Substitutions in a nanobody designed against a DinB family protein

The target was a DinB family protein from the Terrabacteria group, possibly a single domain of it.

Target sequence: MDARAVIEDGISRGRGVVERALDGLDDSDLAYRPSPEANPIGWMAWHIGRVEDMHVADLMGEEQLWTAEGFHERFGMPPEGDNFGTGNSLEQVNEVHPPSVQSLREYYRAVADRTDRYVATLSDADLDRELDEPQWTPRPTVGVRLNSLIHHVAHHGAQIAYLRGLLDGRADS

Starting nanobody (VHH), numbered sequentially along the chain: QVQLQESGGGLVQPGGSLRLSCAASGTIYIFFGMGWYRQAPGKERELVASILFRGKIKYAESVEGRFTISRDNVKNTLYLQMNSLKPEDTAMYYCRDELWESWGQGTQVTVSS

All structures and binding outcomes described here were predicted by computer rather than measured.

The first candidate carried I51T in the nanobody's CDR2, and it was computed to be unfavorable. Threonine keeps the branched shape of isoleucine but is smaller and more polar. Neither this candidate nor the starting nanobody could be placed reliably on the target, so there were no trustworthy contacts to explain the difference. The starting sequence remained the working design.

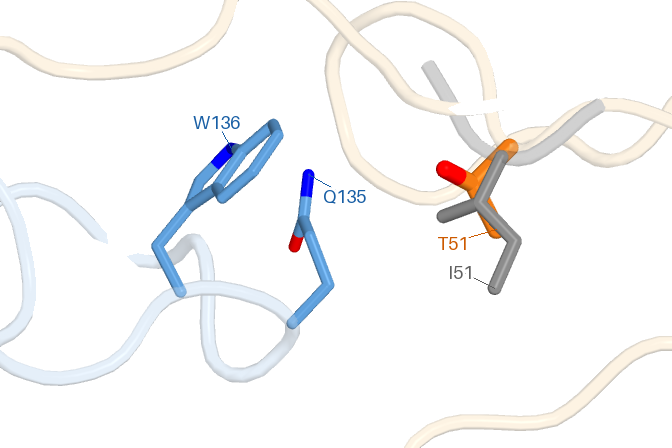
I51T near target Gln135 and Trp136, with the old side chain in gray, the new one in orange and the target's residues in blue. Each close-up shows one of several predicted models, with close polar atoms joined by dashes; the description keeps to bonds found in a majority of the models.

With W100N, in CDR3, predicted affinity decreased. A large aromatic side chain gave way to a small amide, which offers much less surface to bury. The binding position was uncertain with either residue, so the loss could not be tied to any part of the target. Trp100 was retained.

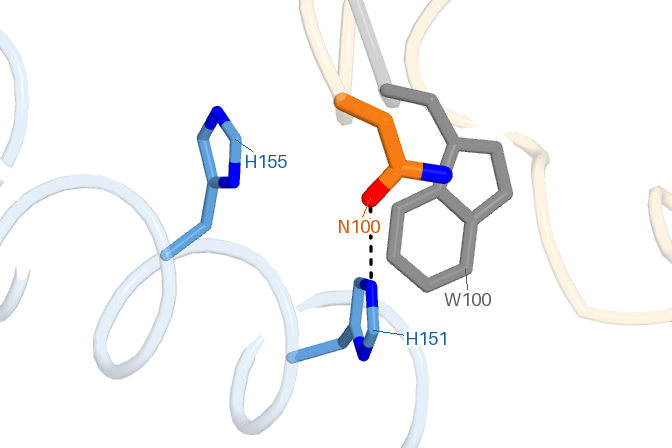
W100N, shown with target His151 and His155.

I51W returned to CDR2 and was expected to hurt. This substitution kept the position hydrophobic while adding a bulky, flat ring system. The nanobody still had no well-defined place on the target, which left the cause open, and Ile51 stayed.

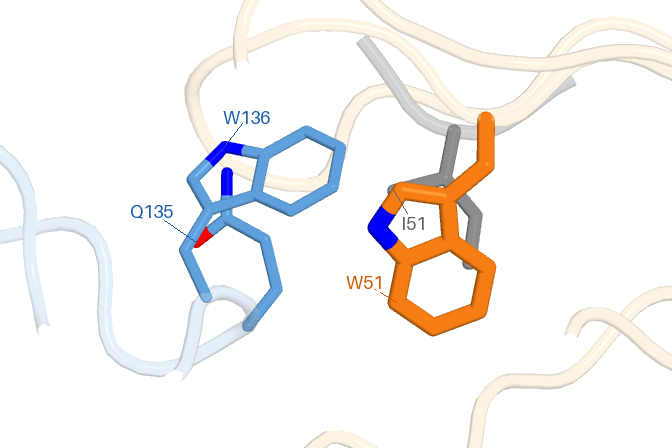
I51W, with Gln135 and Trp136 of the target.

F53W, also in CDR2, left predicted affinity about the same. Both residues are aromatic, although tryptophan is larger and can donate a hydrogen bond. Those additions did not produce a dependable model of the complex, and the working design kept Phe53.

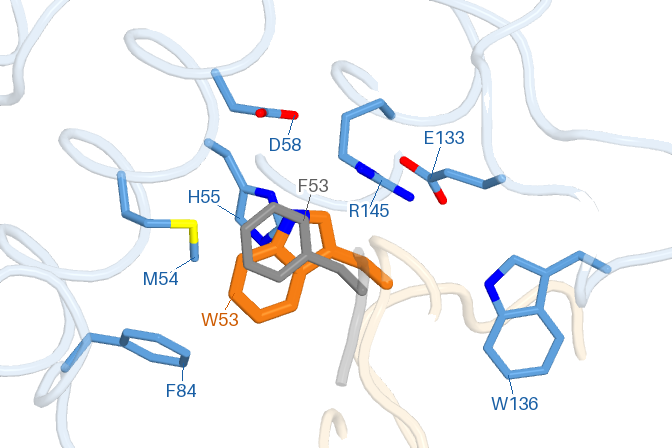
F53W among target residues including Met54, His55, Asp58 and Trp136.

The CDR3 substitution E101D was computed to be unfavorable. Aspartate preserves the negative charge of glutamate but holds it one carbon closer to the backbone. With both binding positions in doubt, there was no telling whether that shorter reach mattered at the interface. Glu101 remained.

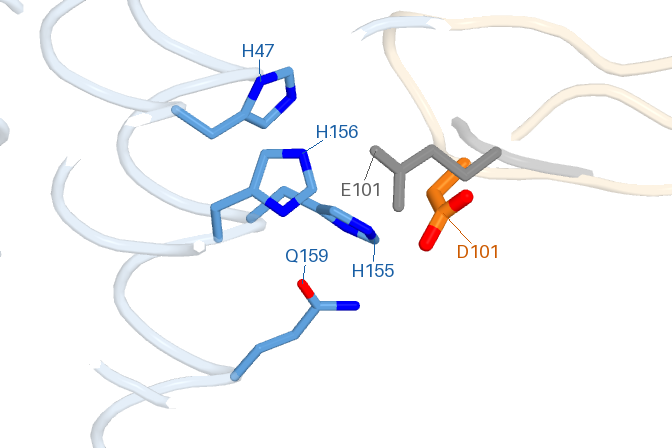
E101D, drawn with target His47, His155, His156 and Gln159.

Predicted affinity fell with I51K, which put a long, positively charged side chain in CDR2. Once more there was no reliable placement to interpret. Isoleucine had now fared better than a small polar residue, a large aromatic and a charged one. Since this position often packs into a nanobody's own fold, one possible reason is that isoleucine helped support the loop. It was kept.

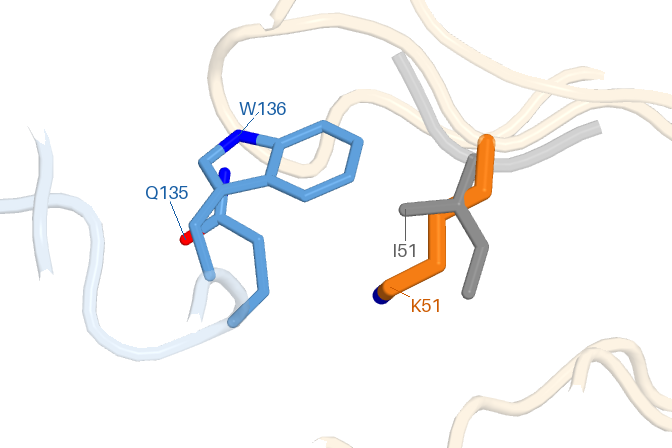
I51K beside target Gln135 and Trp136.

G55H, further along CDR2, was expected to hurt. Glycine can adopt backbone angles that are costly for other residues, so a histidine may have strained the turn. That was only an inference from general chemistry, as the complex remained poorly defined. Gly55 was left in place.

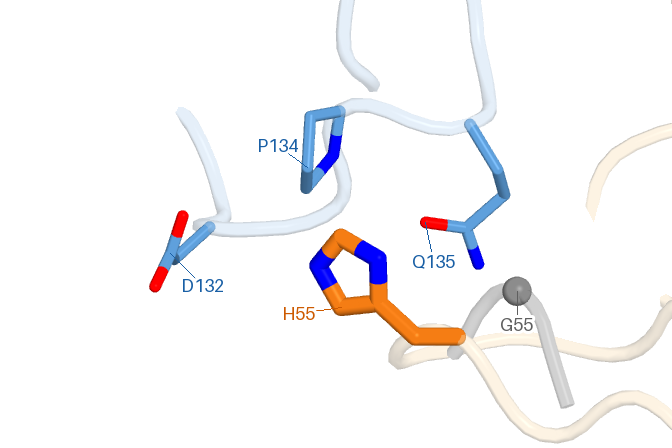
G55H, with target Asp132, Pro134 and Gln135.

The next candidate carried R54N in CDR2, and the modelled interface improved. The nanobody, which had no dependable position with Arg54, now settled onto the target, with Asn54 just grazing target Glu133 and Gln135. Such light contact hardly accounts for the gain. A short, neutral side chain may simply have been easier to accommodate here than a long, charged one, or may have suited the turn better. This candidate became the working design.

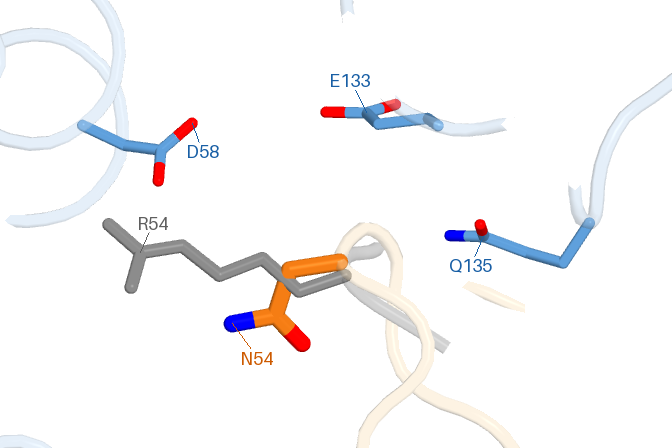
R54N, shown with target Asp58, Glu133 and Gln135.

I28V, in CDR1, made no appreciable difference to predicted affinity. Neither isoleucine nor valine kept up a consistent contact with the target, which fits the indifference to losing one carbon from a branched hydrophobic side chain. Ile28 was retained.

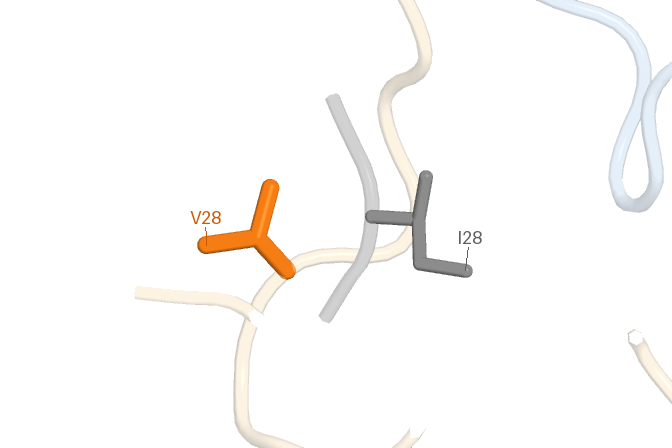
I28V, with the old nanobody laid onto the new pose and no target residue near enough to draw.

At the neighboring CDR1 position, T27K increased predicted affinity. A short hydroxyl-bearing residue was replaced by a long, flexible, positively charged one. Neither touched the target consistently at this stage, so the contacts did not explain the improvement. Lys27 joined Asn54 in the working design.

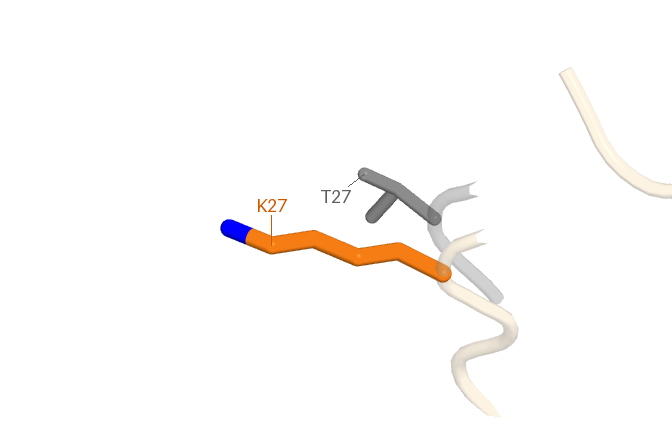
T27K, with no target residue close enough to be shown.

The modelled interface deteriorated with F31R, in CDR1. Phe31 had packed against target Val51, His55, Arg145, Ser148, Leu149 and His152, all in helices, and its backbone had formed a hydrogen bond to His55. Arg31 gave up all of these and lay against target Trp136 instead. Elsewhere, nanobody Leu52 picked up packing on target Phe84, and nanobody Lys58 gained a hydrogen bond to the backbone of target Asp82, but these did not make up the loss.

The likely explanation is that a neutral ring suited a site lined by valine, leucine and histidine side chains. Arginine is costly to remove from water, and here it would also have sat near the positive charge of target Arg145. The working design kept Phe31.

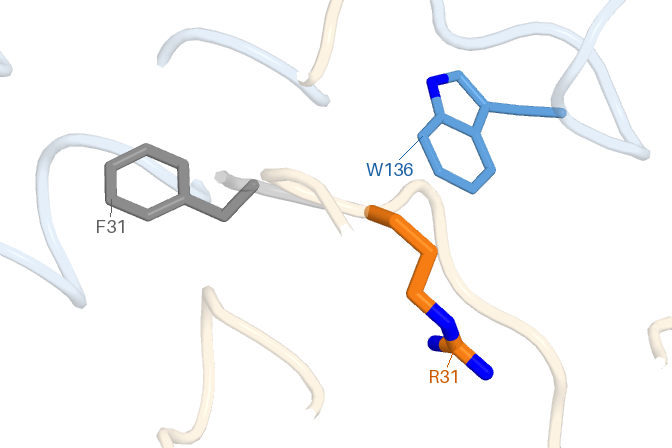
F31R and target Trp136, with the old nanobody laid onto the new pose.

F32M, the next position in CDR1, was computed to be favorable. Phe32 had packed against target Val51, Phe84, Thr86 and His152, and Met32 kept these contacts except for His152. Nanobody Leu52 gained packing on target Phe84, and nanobody Lys58 gained a hydrogen bond to the backbone of target Asp82. In the framework, Asn73 exchanged its packing on target Gln135 for a hydrogen bond to the backbone of target Thr137.

Methionine is hydrophobic like phenylalanine but slimmer and more flexible, so it may have filled this spot while letting the surrounding loops seat more comfortably. The same Leu52 and Lys58 contacts had appeared with F31R, so they were no guarantee of improvement by themselves. Met32 was carried forward.

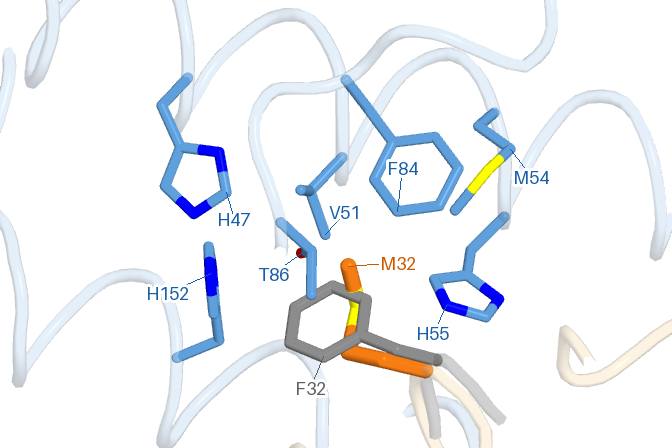
F32M among target residues including Val51, Phe84, Thr86 and His152.

N54R restored the original CDR2 residue, and predicted affinity decreased. Asn54 had only brushed target Gln135, whereas Arg54 packed against target Asp58 and formed a salt bridge with it. Nanobody Asn73 also regained its packing on Gln135. The added contacts therefore did not explain the result. An exposed salt bridge can be worth little once both charges have shed water and a long side chain has been immobilized, which may have applied here. Asparagine had now been preferred to arginine in two different backgrounds, and it stayed.

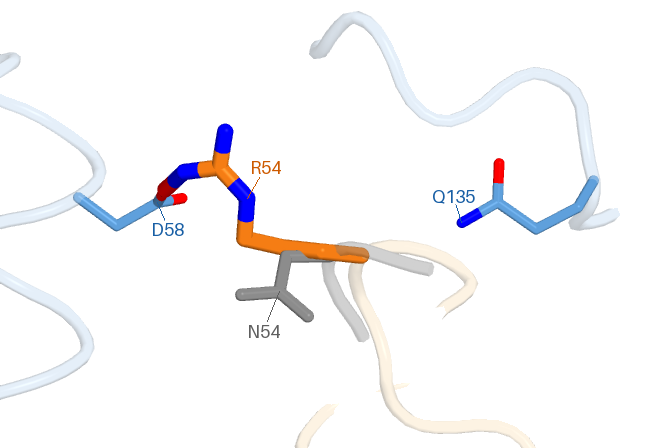
N54R, with Asp58 and Gln135 of the target.

The CDR1 substitution I30R was expected to hurt. Ile30 had packed on target Trp136 and made a backbone hydrogen bond to target Arg145. Arg30 kept both and added a hydrogen bond to the backbone of target Thr137. Its neighbor Tyr29, however, lost its packing on target Pro138 and Val144, and nanobody Asn73 shifted its hydrogen bond from the backbone of Thr137 to that of Gln135. The longer side chain seems to have won a polar contact at the expense of the fit around it. The substitution was dropped.

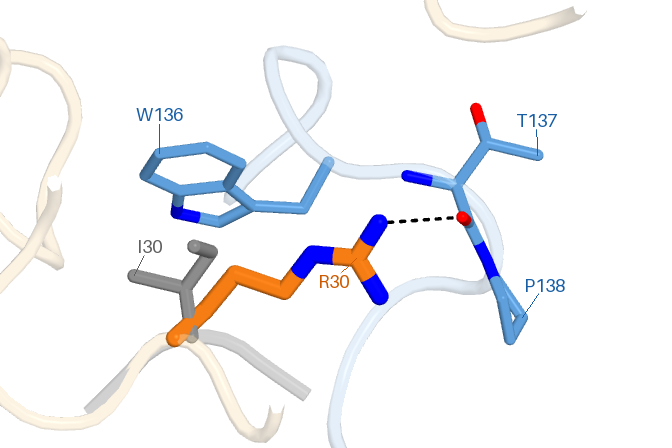
I30R beside target Trp136, Thr137 and Pro138.

With E98Y, in CDR3, the modelled interface deteriorated sharply. Glu98 had packed against target Thr86, and with tyrosine there the whole nanobody lost its well-defined position. That modest contact alone does not explain so large an effect. The ring may have been too bulky for the space beside the target loop, or the glutamate may have helped organize the nanobody's own loops. Glu98 was retained.

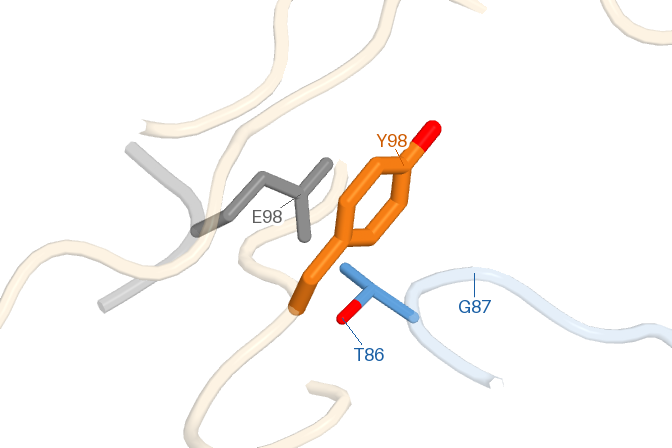
E98Y, drawn with target Thr86 and Gly87.

I30G removed the side chain at position 30 of CDR1, and predicted affinity increased. Where Ile30 had packed on target Trp136 and hydrogen-bonded through its backbone to target Arg145, Gly30 only grazed them. Its neighbors took over: nanobody Ile28 now packed on Trp136 and formed a backbone-to-backbone hydrogen bond with target Thr137, while the backbone of nanobody Tyr29 bonded to Arg145. This came at the cost of the hydrogen bonds from nanobody Asn73 to Thr137 and from nanobody Lys58 to the backbone of target Asp82.

Glycine's small size and backbone freedom probably let CDR1 lie differently along the target loop, so that a residue making little contact itself improved the fit of those beside it. Gly30 entered the working design.

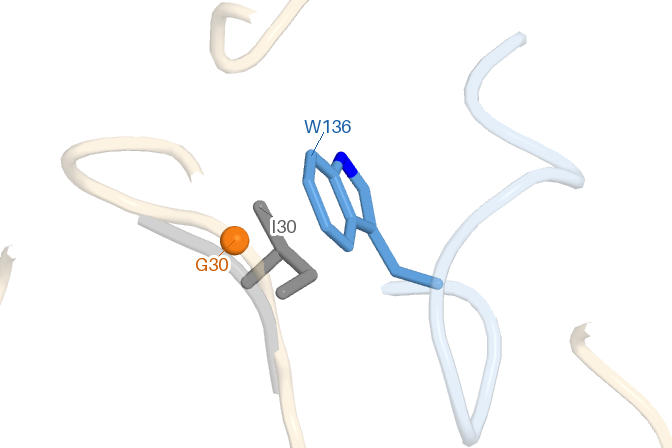
I30G next to target Trp136.

G30W put a large aromatic at the same position and was computed to be strongly unfavorable. Trp30 turned the glycine's light touches into packing on target Trp136 and a backbone hydrogen bond to target Arg145. Nanobody Glu44 also gained packing and a hydrogen bond with target Leu90, and the bond from nanobody Lys58 to the Asp82 backbone returned. But nanobody Ile28 lost both its packing on Trp136 and its backbone bond with Thr137, and Lys27 lost the packing it had by then acquired on target Pro138.

Taken with isoleucine and arginine, this suggested that a sizable side chain at position 30 competed with the rest of CDR1 for the same target loop. Gly30 stayed.

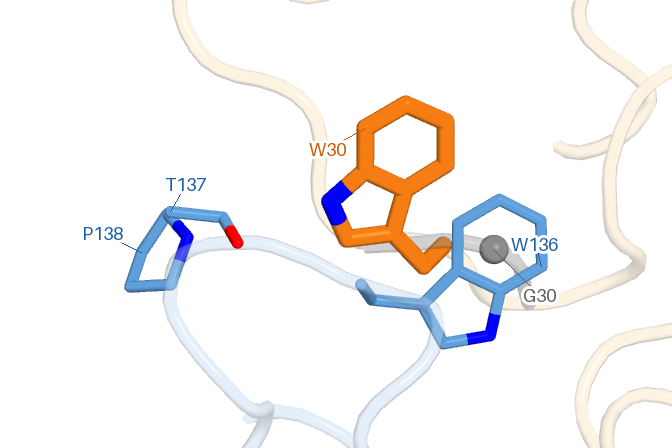
G30W, shown with target Trp136, Thr137 and Pro138.

The best design overall combined T27K, I30G, F32M and R54N. Its predicted binding was far better than that of the start, and its interface was modelled with confidence.

Final sequence: QVQLQESGGGLVQPGGSLRLSCAASGKIYGFMGMGWYRQAPGKERELVASILFNGKIKYAESVEGRFTISRDNVKNTLYLQMNSLKPEDTAMYYCRDELWESWGQGTQVTVSS

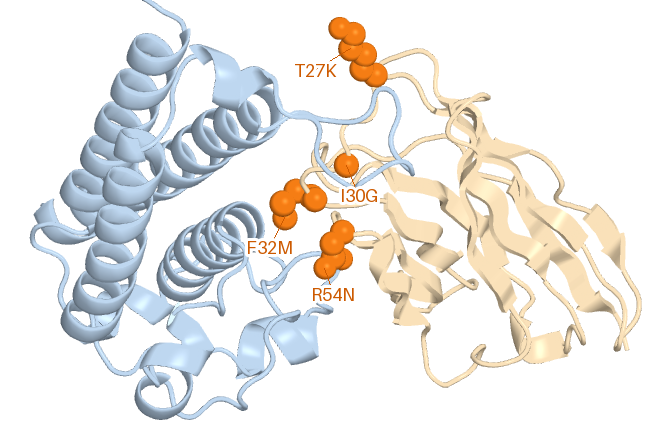
The whole final complex, with the target in pale blue, the nanobody in pale orange and the side chains that differ from the start as orange spheres.

For this target, the predictions favored a binder that grips both the helical surface and the loop around Trp136. On the helices, that meant an aromatic ring at nanobody position 31, set among target Val51, His55, Leu149 and His152, with a flexible hydrophobic Met32 against target Val51, Phe84 and Thr86. Nanobody Phe53 covered target Met54, His55 and Asp58 while its backbone bonded to Gln135 and Trp136.

At the loop, the predictions favored hydrophobic packing combined with backbone hydrogen bonds. Nanobody Ile28, Met34, Ile51 and Arg71 gathered around target Trp136, Lys27 and Tyr29 lay on target Pro138, and Gly30 appeared to give CDR1 the room it needed. The framework took part too, with Arg71 and Asn73 hydrogen-bonding along target residues 134 to 137. Elsewhere, nanobody Lys56 and Lys58 formed salt bridges with target Asp82, and Glu98 and Tyr37 rested on target Thr86 and Gly87. Several of these residues were never varied, so their importance rests on the modelled contacts alone.

The predictions also favored a short, neutral asparagine at nanobody position 54, and argued against bulk at 30, arginine at 31 or 54, and tyrosine at 98. With less structural support, they favored leaving Ile51, Gly55, Trp100 and Glu101 alone. A new contact at the substituted position was a poor guide by itself, and the fit of the neighboring residues often appeared to matter more.